A nanobody against an HCP-like protein from Rhizophagus irregularis

A glutamate on one of the target's helices was the most distinctive residue of this site, because a run of consecutive residues in the starting nanobody's CDR2 all formed hydrogen bonds with it. The target was an HCP-like protein from Rhizophagus irregularis, possibly just one domain of it, and the binder was a 123-residue nanobody. All structures and changes in binding described here were predicted by computation, and none was observed in an experiment.

Target sequence: MYTADLGHNKAQYNLALMYKDGEGVEKDYNKTFEFSKRSAEGKYYRGVLQLGICYYEGIGTSVNKQKGYELIQEAKILEKRRTK

Starting nanobody sequence: QVQLQESGGGLVQAGGSLRLSCTTSGLTSSIILVSWFRQAPGEEREFVGAIFWERGTTDYADSVKGRFTISRDNAKNTFYLQMNSLKTEDTAVYYCAALAFDRDGPEGLYDYWGQGTQVTVSS

Computed backbone of the complex, before any changes:
């Protein structure tokens, strides 16, 4: 994965939000989950956070609160590393 | 930019009920979840429960499950902790906290805390 991939991972996160809210597209929780997962694979902290929320609330996936919790904690760690 | 203020604490007899409020202000549309914590004197802060913004999914610590309920008002600016069947071991300072990000400012993920409200359960 290239160091320049941050822009790509942010774009995938933004697509997840567009499908979550129906912004310019039909609302689609399955695509919300898919793009959140792609962004999280690139370790963009908001993508990891959104994937965790998807697992916690059952957005485009079956509820898995343990995985949701772990991902939310990972997102907090990733965010701290980016700002410090 | 999110500010939290707890209220509704007080003295209550064991077996009784009490409802705490957590009033939020600022850019509340950036809130991801609101949590309740508690801390008794000389003890570490303990997770009580949480409510997620998008779908309102709740989660609770085992010690309060079935007795405590988290909810929010229609305007989504006040969150409640309904505490039923209170026990003396529920005596603590209760805090609400919000996990949020700033949509209009510098990119970041922030934890915001209230100042706490005392709950005392007497036998």
């Amino acid at each position: 994965m290239y160091t320049a991939d941050l822009g790509h991972n942010k774009a995938q996160y933004n697509l997840a939000l567009m499908y979550k809210d129906g912004e310019g597209v039909e609302k689609d929780y399955n695509k919300t989950f898919e793009f959140s997962k792609r962004s999280a694979e690139g370790k963009y902290y908001r993508g990891v956070l959104q994937l965790g929320i998807c697992y916690y609330e059952g957005i485009g996936t079956s509820v898995n609160k343990q995985k949701g919790y772990e991902l939310i904690q990972e997102a907090k760690i990733l965010e701290k590393r980016r700002t410090k | 930019q999110v500010q939290l203020q707890e209220s509704g604490g007080g003295l209550v007899q064991a077996g009784g009920s009490l409802r705490l409020s957590c009033t939020t202000s600022g850019l509340t549309s950036s809130i991801i979840l609101v949590s309740w914590f508690r801390q008794a004197p000389g003890e570490e802060r303990e997770f009580v429960g949480a409510i997620f913004w998008e779908r309102g999914t709740t989660d609770y610590a085992d010690s309060v499950k079935g007795r405590f309920t988290i909810s929010r008002d229609n305007a989504k600016n006040t969150f409640y902790l309904q505490m039923n069947s209170l026990k003396t071991e529920d005596t603590a300072v209760y805090y609400c906290a919000a996990l949020a990000f700033d949509r209009d400012g510098p990119e970041g993920l922030y934890d915001y805390w209230g100042q706490g409200t005392q709950v005392t359960v007497s036998s």

Residues are numbered sequentially along each chain, without an antibody numbering scheme. The glutamate was target E57, bonded by binder R55, G56 and T57. Nearby, binder F52 rested against target Y56, E57 and I72, and binder E54 formed a salt bridge with target K20. From CDR1, I32 met target L49 and I53, while CDR3 lay across target Y45, R46, L49, K76 and E79. Each step altered the binder and was compared with the best design so far, called the reference.

The first step combined L33R, G56I and L109I, and computed binding went down sharply. No reliable pose was found for the variant. In the reference, L33 in CDR1 had grazed target I72, the G56 backbone had bonded to target E57, and L109 in CDR3 had lain against target L49, K76 and E79. A charge near I72 or branching close to the backbone at 56 or 109 could have been responsible, but the changes could not be separated.

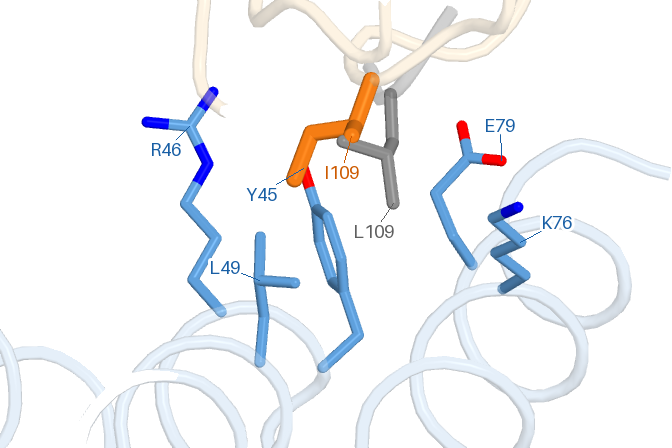
L109I laid onto the reference pose near target L49, K76 and E79, with the old side chain gray, the new one orange and target residues blue. The close-ups each come from a single predicted structure, whose polar contacts are dashed; the text follows the consensus of the predictions, so the two can differ.

E54K and R55W, both in CDR2, were predicted to impair binding severely, and the complex could not be modelled with confidence. Lysine put a positive charge where E54 had paired with target K20. Tryptophan replaced an arginine that had lain along target Y29, E57 and I59 and bonded to the backbone of E57 and G58. Either loss was a plausible cause.

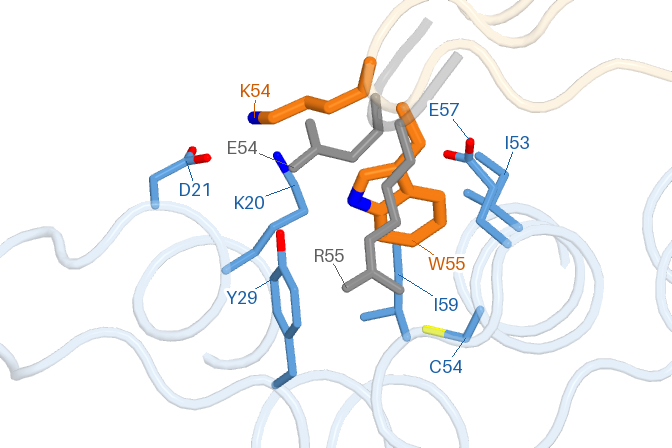
E54K and R55W laid onto the reference pose near target K20, Y29, E57 and I59.

With I32L and F101G, the nanobody was far less likely to bind, by the model, and had no dependable pose. Leucine altered the shape of the CDR1 side chain that had fitted against target L49 and I53. Glycine removed the ring that had covered target R46 and probably loosened CDR3 as well.

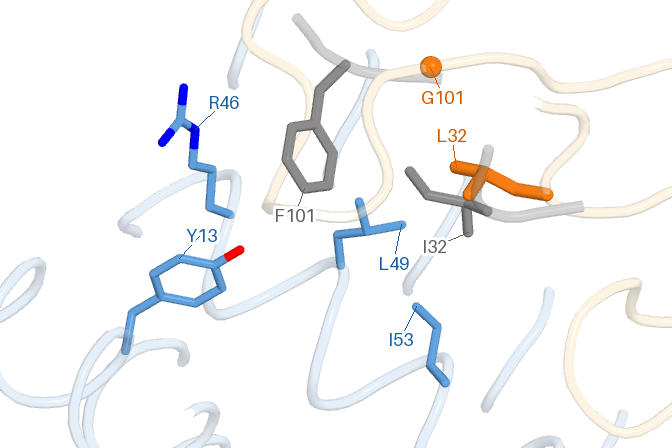
I32L and F101G with target R46, L49 and I53.

The fourth step paired T28V in CDR1 with P106E in CDR3, and predicted binding was improved. Neither original residue had held a steady contact, and V28 made none either, but E106 formed a backbone hydrogen bond with target R82. Replacing proline frees a backbone amide and may have let the loop settle differently. However, the bonds from binder E54 to target Y29 and from binder E107 and G108 to target Y45 were lost, so the contacts explained the gain only in part. Both changes entered the reference.

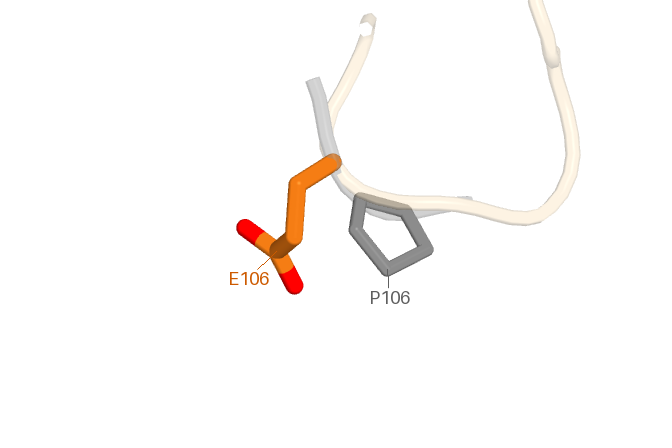
P106E, with no target residue close enough to be drawn.

G105Q was predicted to bind worse. Neither residue at this CDR3 position touched the target consistently, so the contacts offered no explanation. The loop may have needed the backbone freedom of glycine.

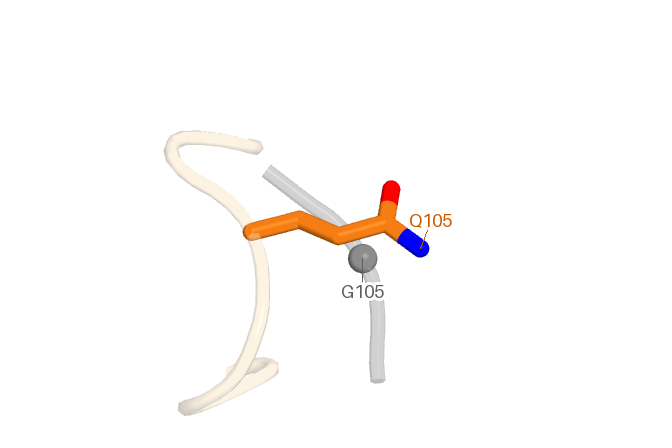
G105Q with the old binder laid onto the new pose and no target residue near enough to show.

F52H, R55F and G56A together brought computed binding far down and left no trustworthy pose. Histidine offered a smaller, more polar ring to target Y56, E57 and I72, and phenylalanine lacked the side-chain hydrogen bond donors of R55. Alanine added a methyl group where G56 had only brushed target E57. Their separate effects were unknown.

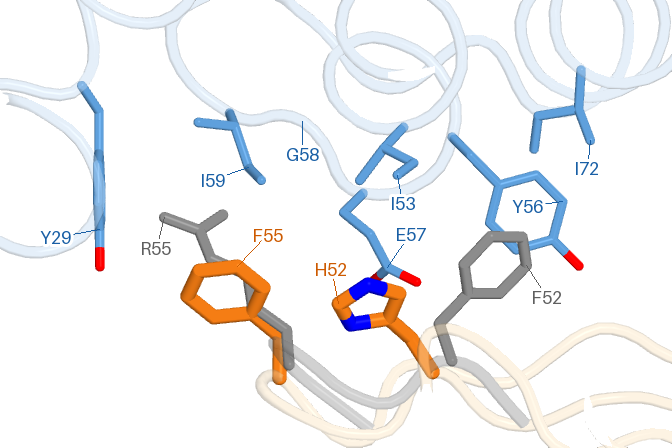
F52H and R55F with target Y56, E57, I59 and I72.

The seventh step made T58S, L99V and G108Y, and predicted binding was greatly reduced, with the binder's placement uncertain. T58 in CDR2 had reached target K65 through its backbone, a bond that serine could in principle keep. In CDR3, valine shortened the side chain that had met target K76, and tyrosine added a large ring where G108 had skirted target Y45, E79 and R82. Lost reach or crowding might each have contributed.

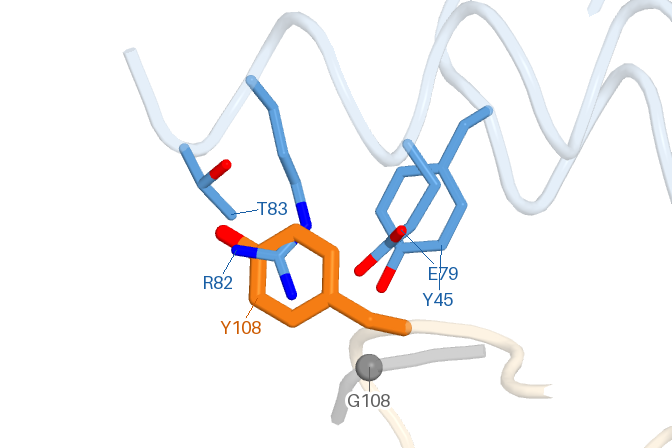
G108Y laid onto the reference pose beside target Y45, E79 and R82.

F52L, made alone, was predicted to bind much worse and gave no convincing complex. Leucine is also hydrophobic, so greasiness alone was evidently not enough. The broad, flat ring of phenylalanine probably fitted the surface formed by target Y56, E57 and I72 in a way that a branched chain could not.

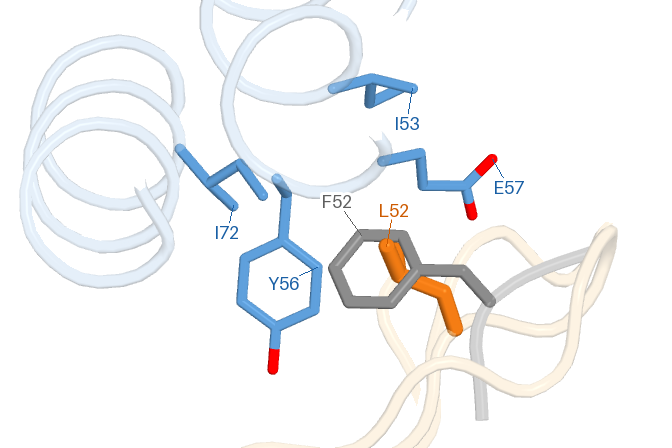
F52L with target I53, Y56, E57 and I72.

E106Y made the nanobody less likely to bind, by the model. The backbone bond to target R82 disappeared, and the tyrosine made only a glancing contact with target R46. An acidic residue may have suited the loop better beside this basic part of the target.

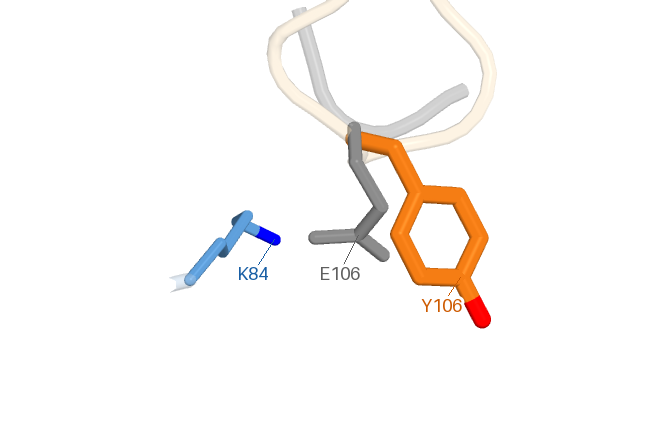
E106Y with target K84.

After F52Y, computed binding went down steeply, and no pose could be assigned with confidence. The only addition was a hydroxyl group on the ring that had rested against target Y56, E57 and I72. It may have been awkward to accommodate so close to the nonpolar I72.

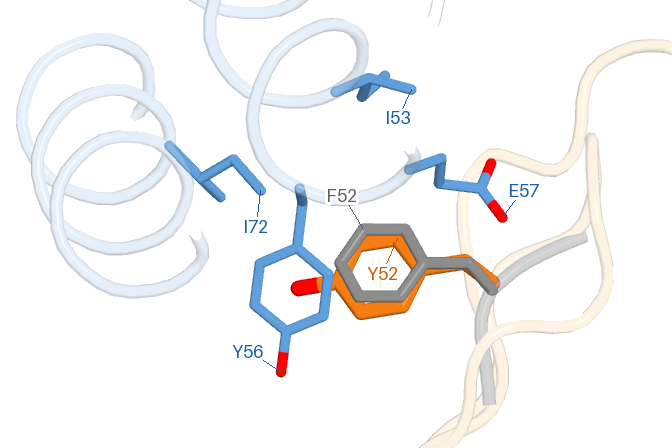
F52Y with target I53, Y56, E57 and I72.

The eleventh step, D59N with E107W, was predicted to impair binding heavily and yielded no reliable structure of the complex. D59 in CDR2 had bonded to target Y56 and lain against K65, while E107 in CDR3 had made backbone bonds with target Y45 and R46. Each change removed a negative charge near a basic target residue, a possible reason for the loss, although the bulk of tryptophan could also have mattered.

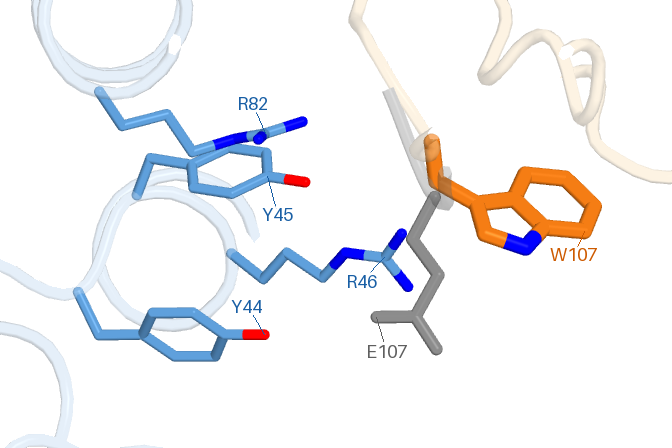
E107W with target Y44, Y45, R46 and R82.

L99F improved predicted binding. Leucine at this CDR3 position had touched only target K76, whereas phenylalanine also reached L49, suggesting that the larger ring filled the nonpolar space between them. In CDR2, E54 regained its bond to target Y29 and settled against Y29 and I59, although a salt bridge between binder D111 and target K76 was lost. F99 was carried forward.

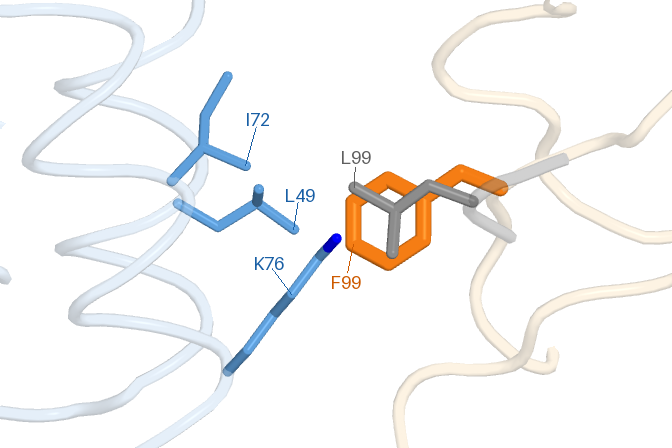
L99F with target L49, I72 and K76.

Computed binding went up with F101D. Phenylalanine had simply leaned on target R46, and aspartate kept that contact while adding a salt bridge, the likeliest source of the gain. Binder F99 now reached target I72, and E54 gained a backbone bond to target E57. These gains came despite binder R103 approaching the like-charged R46, and binder E107 losing its links to target K10, Y44 and Y45. The variant became the reference.

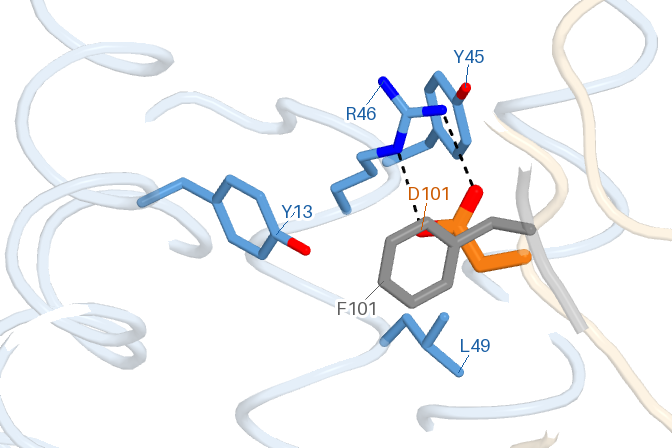
F101D with target Y13, Y45, R46 and L49.

The fourteenth step introduced F52Y, E54Y and R55Y, and the variant was predicted to bind far worse. Here Y52 kept the same neighbours as phenylalanine, so the hydroxyl did not always prevent a pose. Y54 still touched target K20 but lost the salt bridge and the bonds to target Y29 and E57. Y55 covered the same residues as arginine without its hydrogen bonds, and binder G56 also let go of target E57. The rings thus preserved much of the packing while the polar network fell away, which probably contributed to the loss.

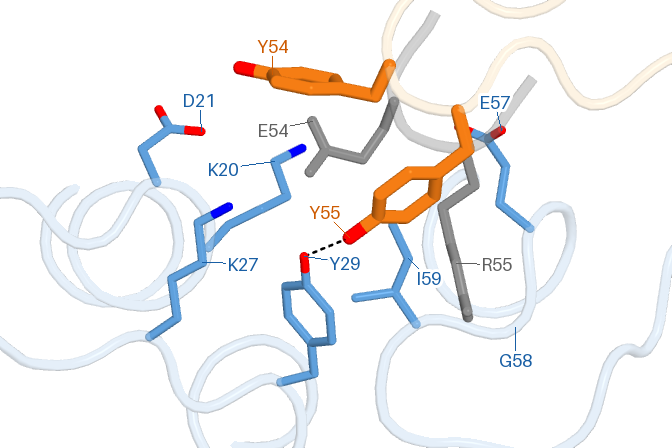
E54Y and R55Y with target K20, Y29, E57 and I59.

With F99Y, predicted binding was reduced. Tyrosine retained the contact with target K76 but no longer reached L49 or I72. Its hydroxyl was presumably a poor match for those nonpolar side chains.

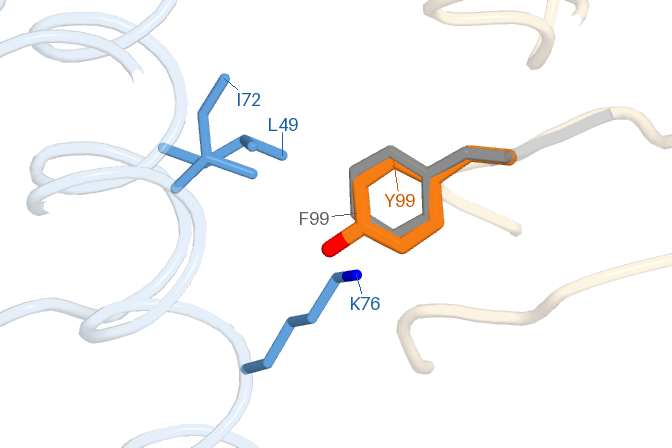
F99Y with target L49, I72 and K76.

T57S with F99L left the nanobody much less likely to bind, by the model. Serine kept the hydrogen bonds to target E57 but, lacking threonine's methyl group, lost contact with target Y56. Leucine again touched only target K76, and the salt bridge from binder D111 to K76 returned. Binder E54 lost its bonds to target Y29 and E57 and its contact with I59. Much of this reversed the effects of L99F, though the share due to T57S was unknown.

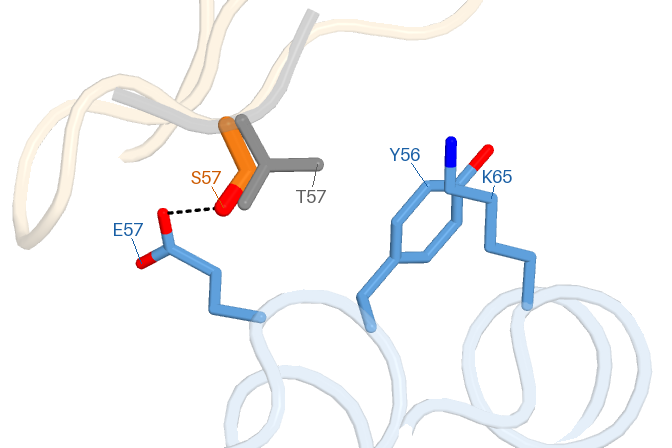
T57S with target Y56, E57 and K65.

The seventeenth step combined S30G, L33F and G56L, and was predicted to improve binding. CDR1 positions 30 and 33 had no steady target contact before or after, and L56 kept the backbone bond that glycine had made with target E57. Binder F99 even lost its contact with target L49, so the contacts did not explain the gain. The result did show that position 56 need not be glycine, and all three changes were retained.

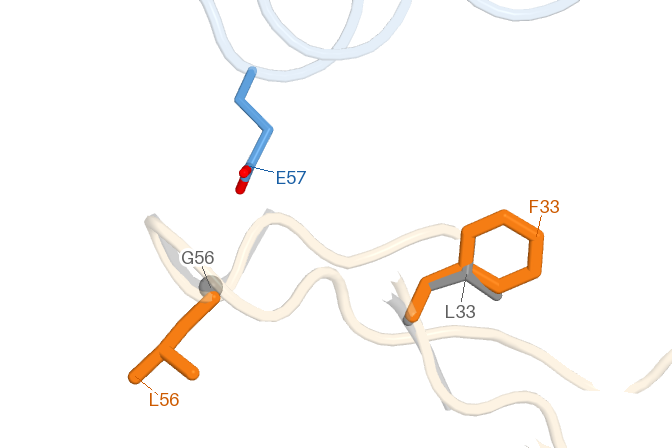
G56L and L33F with target E57.

That variant was the best design overall. It carried T28V, S30G, L33F, G56L, L99F, F101D and P106E, had a confidently modelled interface, and was predicted to bind far better than the starting nanobody.

Final nanobody sequence: QVQLQESGGGLVQAGGSLRLSCTTSGLVSGIIFVSWFRQAPGEEREFVGAIFWERLTTDYADSVKGRFTISRDNAKNTFYLQMNSLKTEDTAVYYCAAFADDRDGEEGLYDYWGQGTQVTVSS

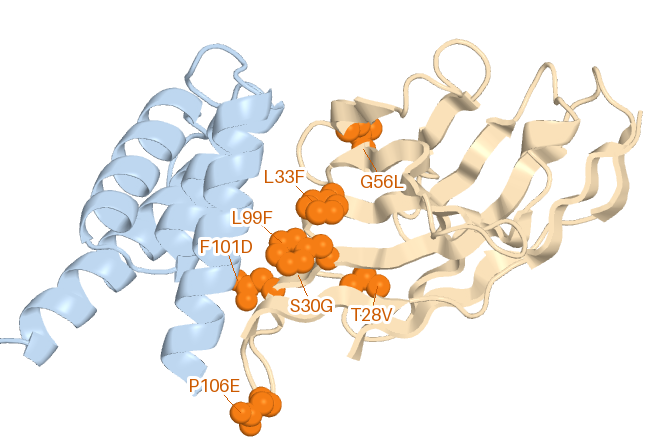
The whole final complex, with the target pale blue, the binder pale orange and side chains that differ from the start shown as orange spheres.

Taken together, the predictions favored a binder whose CDR2 surrounded target E57 with hydrogen bonds from positions 54 to 57, with phenylalanine at 52 against target Y56 and I72. In CDR3 they favored phenylalanine at 99 beside target K76, aspartate at 101 opposite R46, glycine at 105, and glutamate over tyrosine at 106. They also favored keeping E54 opposite target K20, R55 along Y29 and I59, T57 and D59 near Y56, I32 against L49 and I53, E107 near R46, and L109 beside K76 and E79, although these residues were only ever replaced alongside other changes. The substitutions to avoid, by the model, were leucine or tyrosine at 52, tyrosine or leucine at 99, and combinations that traded the charged residues of CDR2 for aromatic rings or an opposite charge.